# Pairing a minibinder with a strand edge on a Streptomyces I36 protein

An exposed β-strand edge asks a binder to align backbone hydrogen bonds while fitting its side chains among those of the target. On this Streptomyces protein from peptidase inhibitor family I36, that means accommodating aromatic, aliphatic and positively charged groups close together. All structures and binding changes described here are computed, and none has been checked by experiment.

Target sequence: MDCPDAYVCIYPEANFGGQPWVRRAVDGSVNDLPSMIRDRGSSIRNNSNRTARICEKRNYSGRWVCVTRSGGSIHDLRSYNLDDQTRSLKINRNDCG

Starting binder, 91 residues: SPNKFGFSLQMGPNLMKGFEADIKEGEDEDEDSYSLDEFKNIVKGMLDIVEDYLKENGLSKSAAKSLLKDKKNMPKKELKIFEDEYKKKFQ

Predicted complex (target, then binder):
Amino acid sequence: MDCPDAYVCIYPEANFGGQPWVRRAVDGSVNDLPSMIRDRGSSIRNNSNRTARICEKRNYSGRWVCVTRSGGSIHDLRSYNLDDQTRSLKINRNDCG
Amino acid sequence: SPNKFGFSLQMGPNLMKGFEADIKEGEDEDEDSYSLDEFKNIVKGMLDIVEDYLKENGLSKSAAKSLLKDKKNMPKKELKIFEDEYKKKFQ
Repeated sequence: MDCPDAYVCIYPEANFGGQPWVRRAVDGSVNDLPSMIRDRGSSIRNNSNRTARICEKRNYSGRWVCVTRSGGSIHDLRSYNLDDQTRSLKINRNDCG
Repeated sequence: SPNKFGFSLQMGPNLMKGFEADIKEGEDEDEDSYSLDEFKNIVKGMLDIVEDYLKENGLSKSAAKSLLKDKKNMPKKELKIFEDEYKKKFQ
């Protein structure tokens, strides 16, 4: 159980591999991801009731992909041209913002 | 945000892909900026995805508009690029 309920989890390896960086959704967006996962994100789980938008630049800018709530996931960010380009995470209640 | 513009594509019920940028207001150049050539390439890539979706699902070119969202606040130069690329592919 490596992505807790109510969290968004960013993994350094595809298919949810490696030790993830985890974020409680109620703590909100992160405008500049910490160095341990910055530019290293490869897969994502969203176990929260909020939307999770992964953005290539700081402050939620650039190309992005959004995983809606209720257990959405992305197995490989390379499929969306965002591997090694994860710089911010926007968390919204209802839409990808 | 009133200081940002963007557009997006619905890729499925639980997945969207898009682009967002600050509206230029004399901001310092930094790693978060883009060139118009980069913007054009991003637009081309997104429209290729729309075209592939239409072909895979047997939809006409006229359905392209329904897949593209949120062109609100787009600056003049970026809007011109977007519209020109859209016309090339779907008109």

The binder's second strand supplies the pairing: M16, G18 and E20 make backbone hydrogen bonds with target C66, W64 and G62, respectively. Its first strand, first helix and loops add contacts on either side. Each variant is compared with the baseline, the best design up to that point.

## K4S

K4S scores below the starting design. On the binder's first strand, K4 hydrogen-bonds to target S61 and the backbone of target N59. Serine, probably too short to span the gap, holds no lasting contact, and binder D32 also stops packing against target K57.

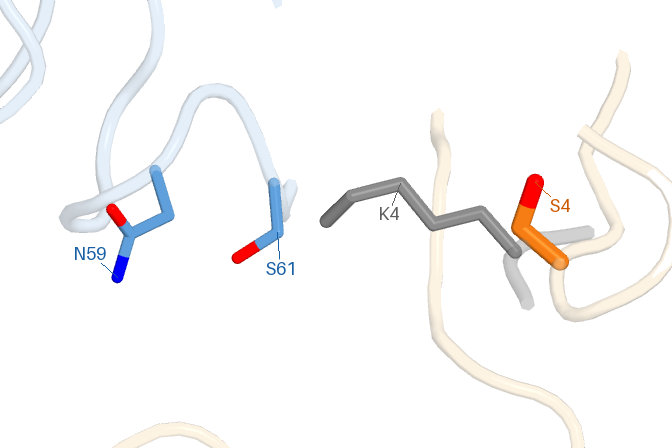
K4S near target N59 and S61, with the old side chain in gray, the new one in orange and target residues in blue. These views use one predicted model apiece and draw its polar contacts as dashes; the discussion ignores those that don't recur across predictions.

## K4R

K4R is computed to be favorable and becomes the baseline. Arginine keeps the lysine's hydrogen bonds and adds one to the backbone of target Y60. Its broad guanidinium group offers several donors, which plausibly lets it engage more of this target loop.

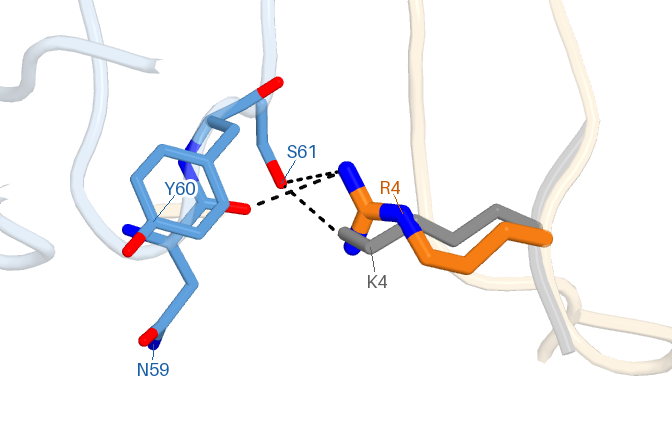
K4R beside target N59, Y60 and S61.

## S8V + G18M

S8V + G18M ranks far lower than the baseline. Both original residues meet target W64, S8 by packing and G18 through the backbone, but the variant has no reliable modelled placement. Methionine may crowd the paired strands, although the two replacements cannot be separated here.

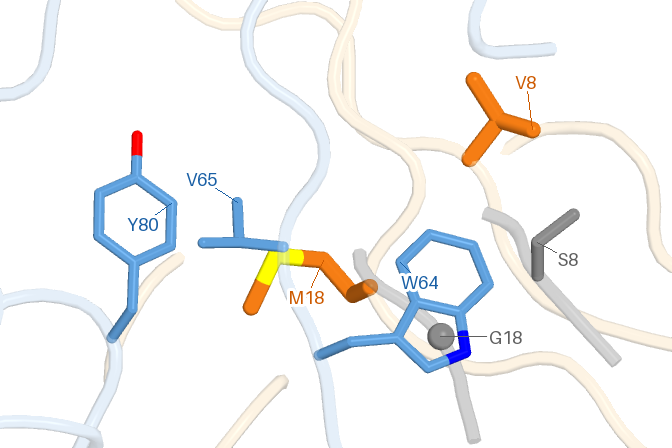
S8V and G18M with target W64, V65 and Y80.

## A21G

A21G is computed to be unfavorable. This second-strand alanine only grazes target S61, and glycine makes no persistent contact. The binder shifts, costing R4 its bonds to target Y60 and S61 and binder E31 its salt bridge to target R58. Glycine's flexibility may loosen the strand that sets this alignment.

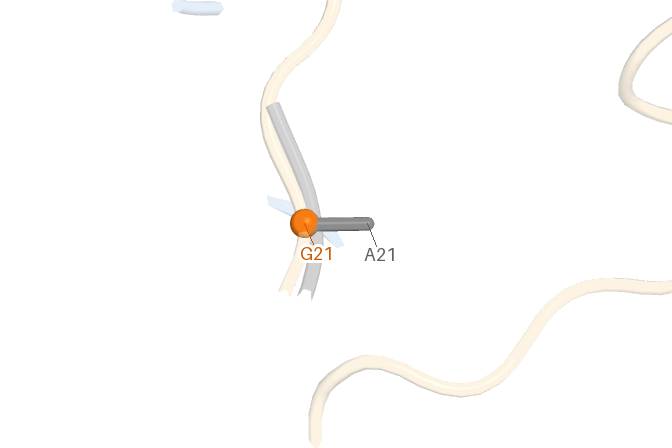
A21G, with the old binder superimposed on the new pose and no target residue near enough to draw.

## S8D

S8D scores below the baseline. Aspartate lies against target W64 just as serine does, but binder M11 leaves target Y80, and binder N14 loses its backbone hydrogen bonds to target T68. Aspartate is a poor strand former, so it may disturb the first strand and the loop beyond it.

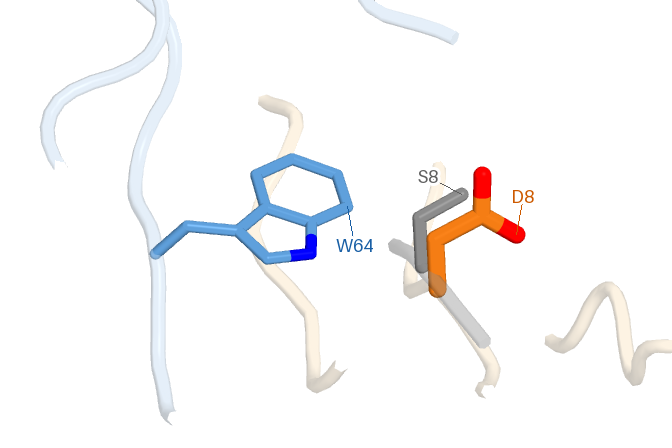
S8D next to target W64.

## N14R + E20D

N14R + E20D ranks about level with the baseline and is not kept. In the binder's loop, N14 hydrogen-bonds to target T68 and R69, whereas arginine merely brushes T68. Binder D20 retains the glutamate's salt bridge to target R53 and backbone bond to target G62, adding packing and a hydrogen bond with target W64. Elsewhere, contacts with target I74 and Y80 are lost, so gains and losses may cancel.

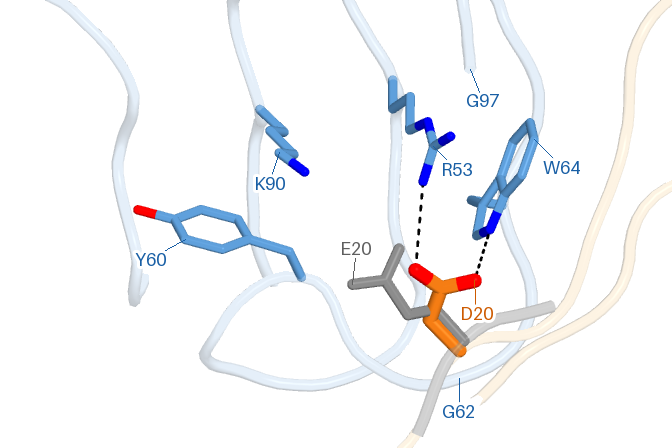
E20D among target R53, Y60, G62 and W64.

## F19A

F19A is computed to be strongly unfavorable. The binder's phenylalanine extends from the pairing strand over target G62 and R63; with alanine, no dependable complex emerges. A methyl group presumably cannot cover the surface presented by a glycine backbone and an arginine's aliphatic stem.

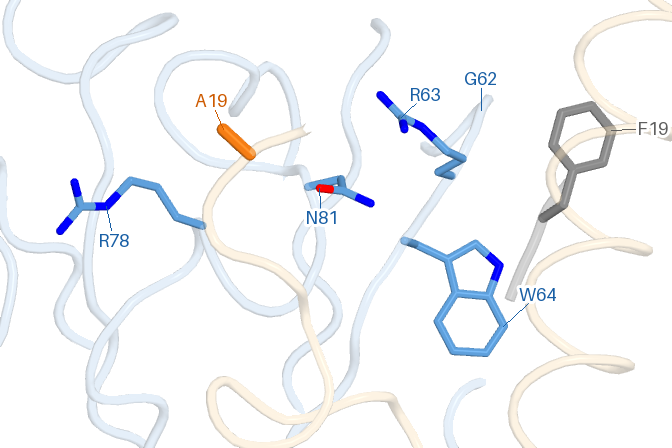
F19A overlaid on the earlier pose, with target G62, R63 and W64.

## F19D + K71R

F19D + K71R scores far below the baseline. The bound arrangement becomes uncertain, so new contacts cannot be assigned. Binder K71, on the third strand, has no regular target partner to lose. Given F19A, loss of the ring is the likelier cause, though this pair does not isolate it.

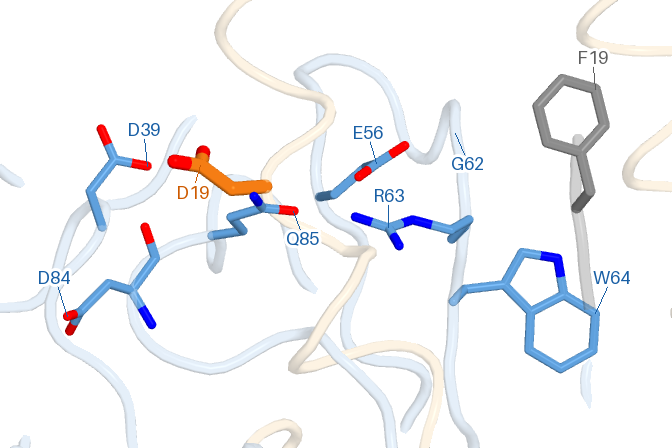
F19D overlaid on the earlier pose, with target residues including G62, R63 and W64.

## L15I

L15I ranks higher and joins K4R in the baseline. On the binder's second strand, leucine rests against target V65, I74 and Y80, while isoleucine keeps the latter two. The contacts do not explain the gain, but β-branched isoleucine favors extended backbones and may steady the strand.

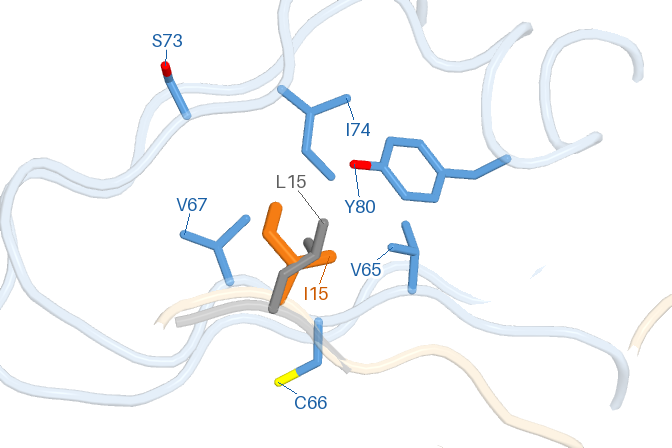
L15I with target V65, V67, I74 and Y80.

## P13S + D32I

P13S + D32I is computed to be markedly unfavorable. At binder loop position 13, proline and serine both just skim target T68. Binder D32 packs, hydrogen-bonds and forms a salt bridge with target R58, whereas isoleucine only grazes target K57. Binder E38 gains a salt bridge to that lysine, but binder N14 loses a backbone bond to target T68 and binder F19 leaves target R63. Either replacement could be responsible.

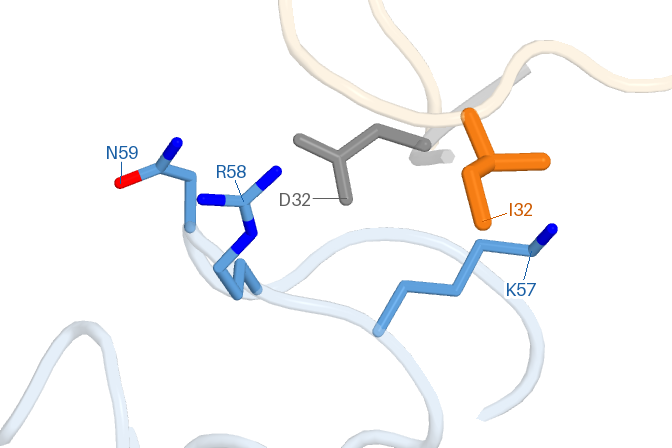
D32I beside target K57, R58 and N59.

## D32W

D32W leaves the ranking essentially unchanged, so the baseline keeps aspartate. Tryptophan trades the contacts with target R58 for packing against target K57, S61 and G62. Binder E31 also loses its salt bridge to target R58, while binder I49 replaces M11 against target Y80. The added packing may offset the lost charge pairs.

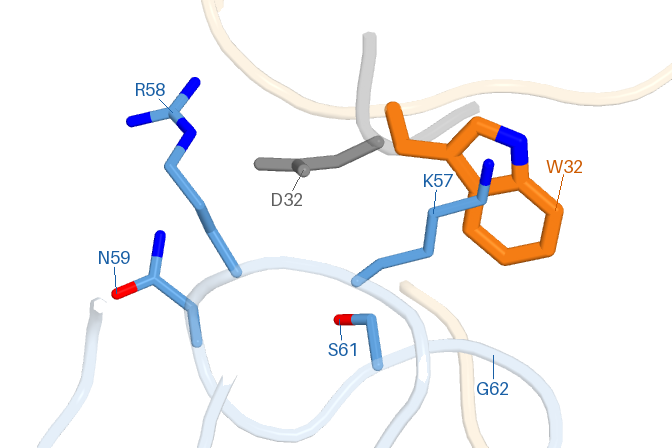
D32W with target K57, R58, S61 and G62.

## P13Y

P13Y ranks much lower. The binder's proline hardly reaches target T68, yet tyrosine leaves the complex without a trustworthy geometry. So slight a contact cannot readily explain this; proline may instead shape the turn leading into the pairing strand.

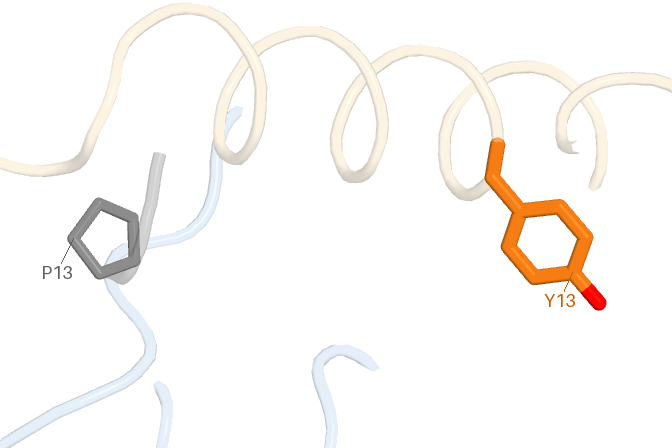
P13Y overlaid on the earlier pose, with no target residue near enough to draw.

## K17I + G45E

K17I + G45E scores above the baseline, and both replacements are carried forward. On the binder's second strand, isoleucine gives up lysine's hydrogen bond to the backbone of target Y80, keeps the packing there and adds target V65. In the first helix, E45 forms a salt bridge with target R63 where glycine had no stable contact. Binder I49 also takes over from M11 against target Y80. Both nonpolar packing and charge pairing could help, and neither replacement is tested alone.

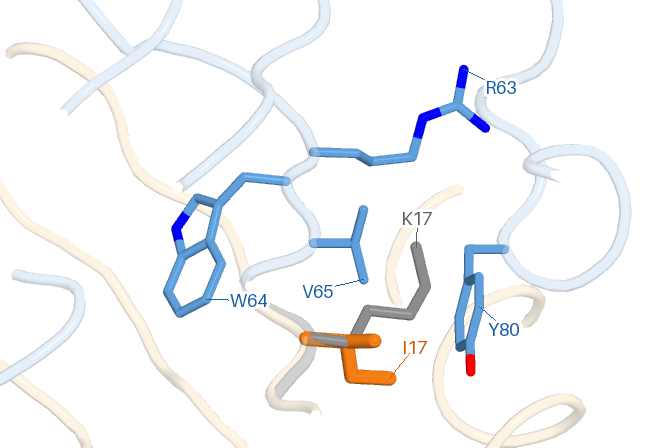
K17I near target R63, W64, V65 and Y80.

## F19Y

F19Y is computed to be about neutral and is not adopted. Tyrosine covers target G62 and R63 as phenylalanine does, while binder R4 no longer sits close to the like-charged target R53. Set against alanine and aspartate, this suggests that the aromatic ring matters and the hydroxyl adds little.

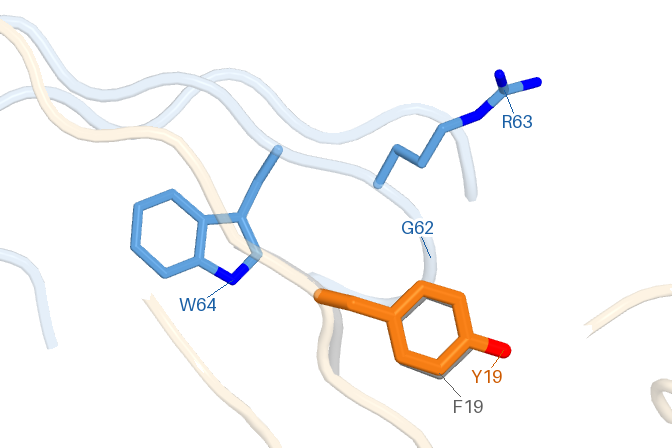
F19Y against target G62, R63 and W64.

## D32W with I17 and E45 present

On the updated baseline, D32W again scores about the same and is left out. The binder exchanges its aspartate's salt bridge to target R58 for tryptophan packing on target K57, S61 and G62. This target loop seems to accept either interaction.

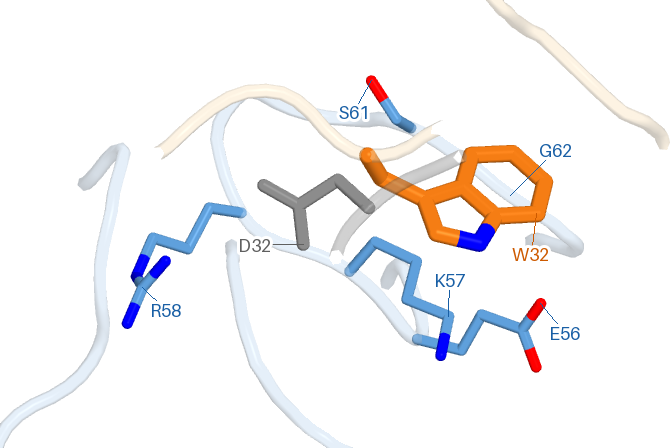
D32W among target E56, K57, R58, S61 and G62.

## G18N

G18N ranks far below the baseline. The binder's glycine pairs with the backbone of target W64, and the asparagine variant cannot be placed with confidence. Since nothing else changes, the result suggests that even a modest side chain obstructs the close approach of the strands.

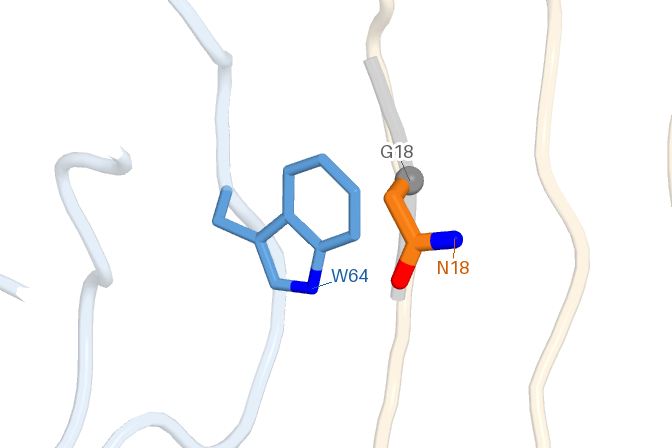
G18N beside target W64.

## N14Y

With N14Y, the ranking stays about level, and asparagine is retained. Tyrosine preserves the binder's backbone hydrogen bonds to target T68 and its packing on target R69, and also reaches target G72. That extra surface brings no evident predicted benefit, so the main chain may matter more here.

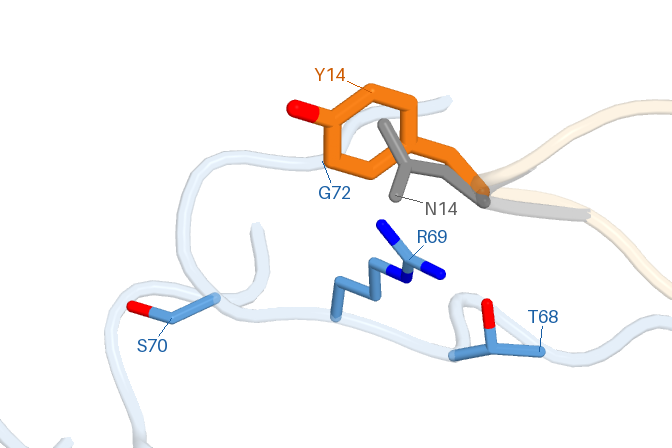
N14Y with target T68, R69, S70 and G72.

## P13L + I17L

P13L + I17L is computed to be highly unfavorable. In the baseline, binder P13 makes a backbone hydrogen bond to target T68, and binder I17 lies against target V65 and Y80. The variant yields no credible bound model. Every variant lacking this proline fares poorly, which points to the turn, but losing β-branching at position 17 may contribute.

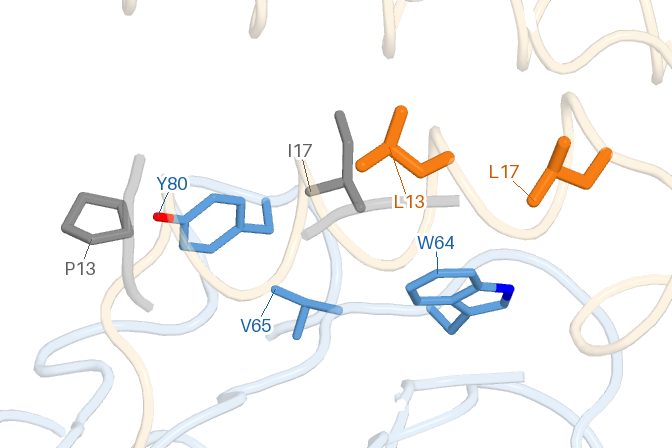
P13L and I17L overlaid on the earlier pose, with target W64, V65 and Y80.

## G18K

G18K scores far below the baseline. Where the binder's glycine bonds to the backbone of target W64, lysine leaves no well-defined complex. Nonpolar, polar and charged replacements have all accompanied large drops here, making lack of room the simplest inference.

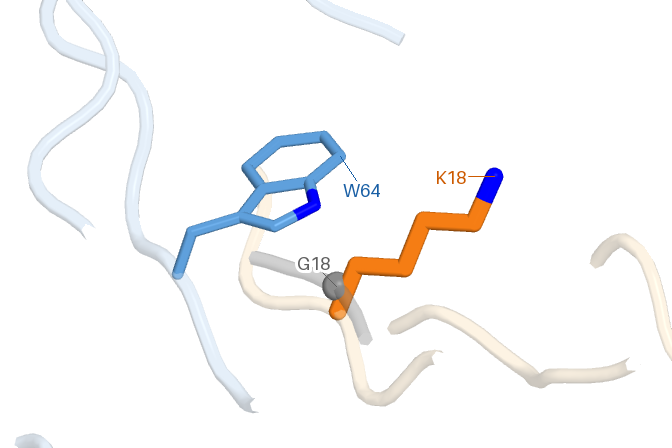
G18K next to target W64.

## K4R + L15I + K17I + G45E

The best design overall carries these four replacements. It ranks far higher than the start, and its interface is predicted with confidence.

Final sequence: SPNRFGFSLQMGPNIMIGFEADIKEGEDEDEDSYSLDEFKNIVKEMLDIVEDYLKENGLSKSAAKSLLKDKKNMPKKELKIFEDEYKKKFQ

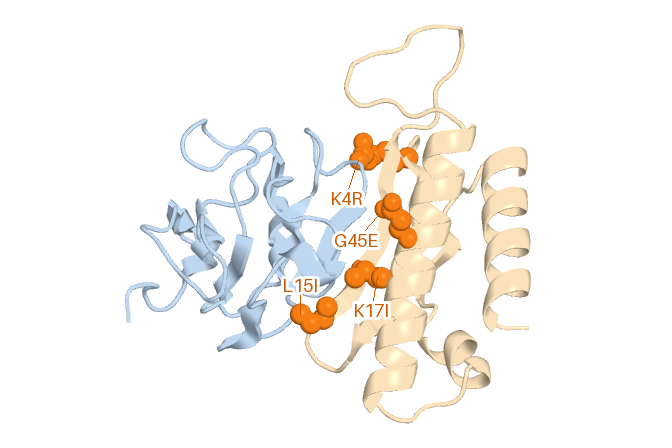
The final complex, with the target in pale blue, the binder in pale orange and side chains that differ from the start as orange spheres.

## What this target wants from a binder

The predictions favor a binder strand paired along target G62 to C66, with glycine at binder position 18 and phenylalanine or tyrosine at 19. Isoleucine suits position 15 against target V67, I74 and Y80. Binder M16 packs against target W64, T68 and C96, though it is never varied, and an acidic residue at binder position 20 meets target R53.

Around that strand, the models prefer arginine at binder position 4, donating hydrogen bonds to target N59 through S61, and proline in the turn at 13. Binder I17, against target V65 and Y80, and binder E45, opposite target R63, are favored as a pair. There is more latitude in the binder's loops at position 14, which accepts tyrosine, and 32, which accepts tryptophan.

The predictions argue most strongly against adding a side chain at binder position 18, removing the ring at 19 or replacing P13. They also disfavor serine at 4, aspartate at 8 and glycine at 21.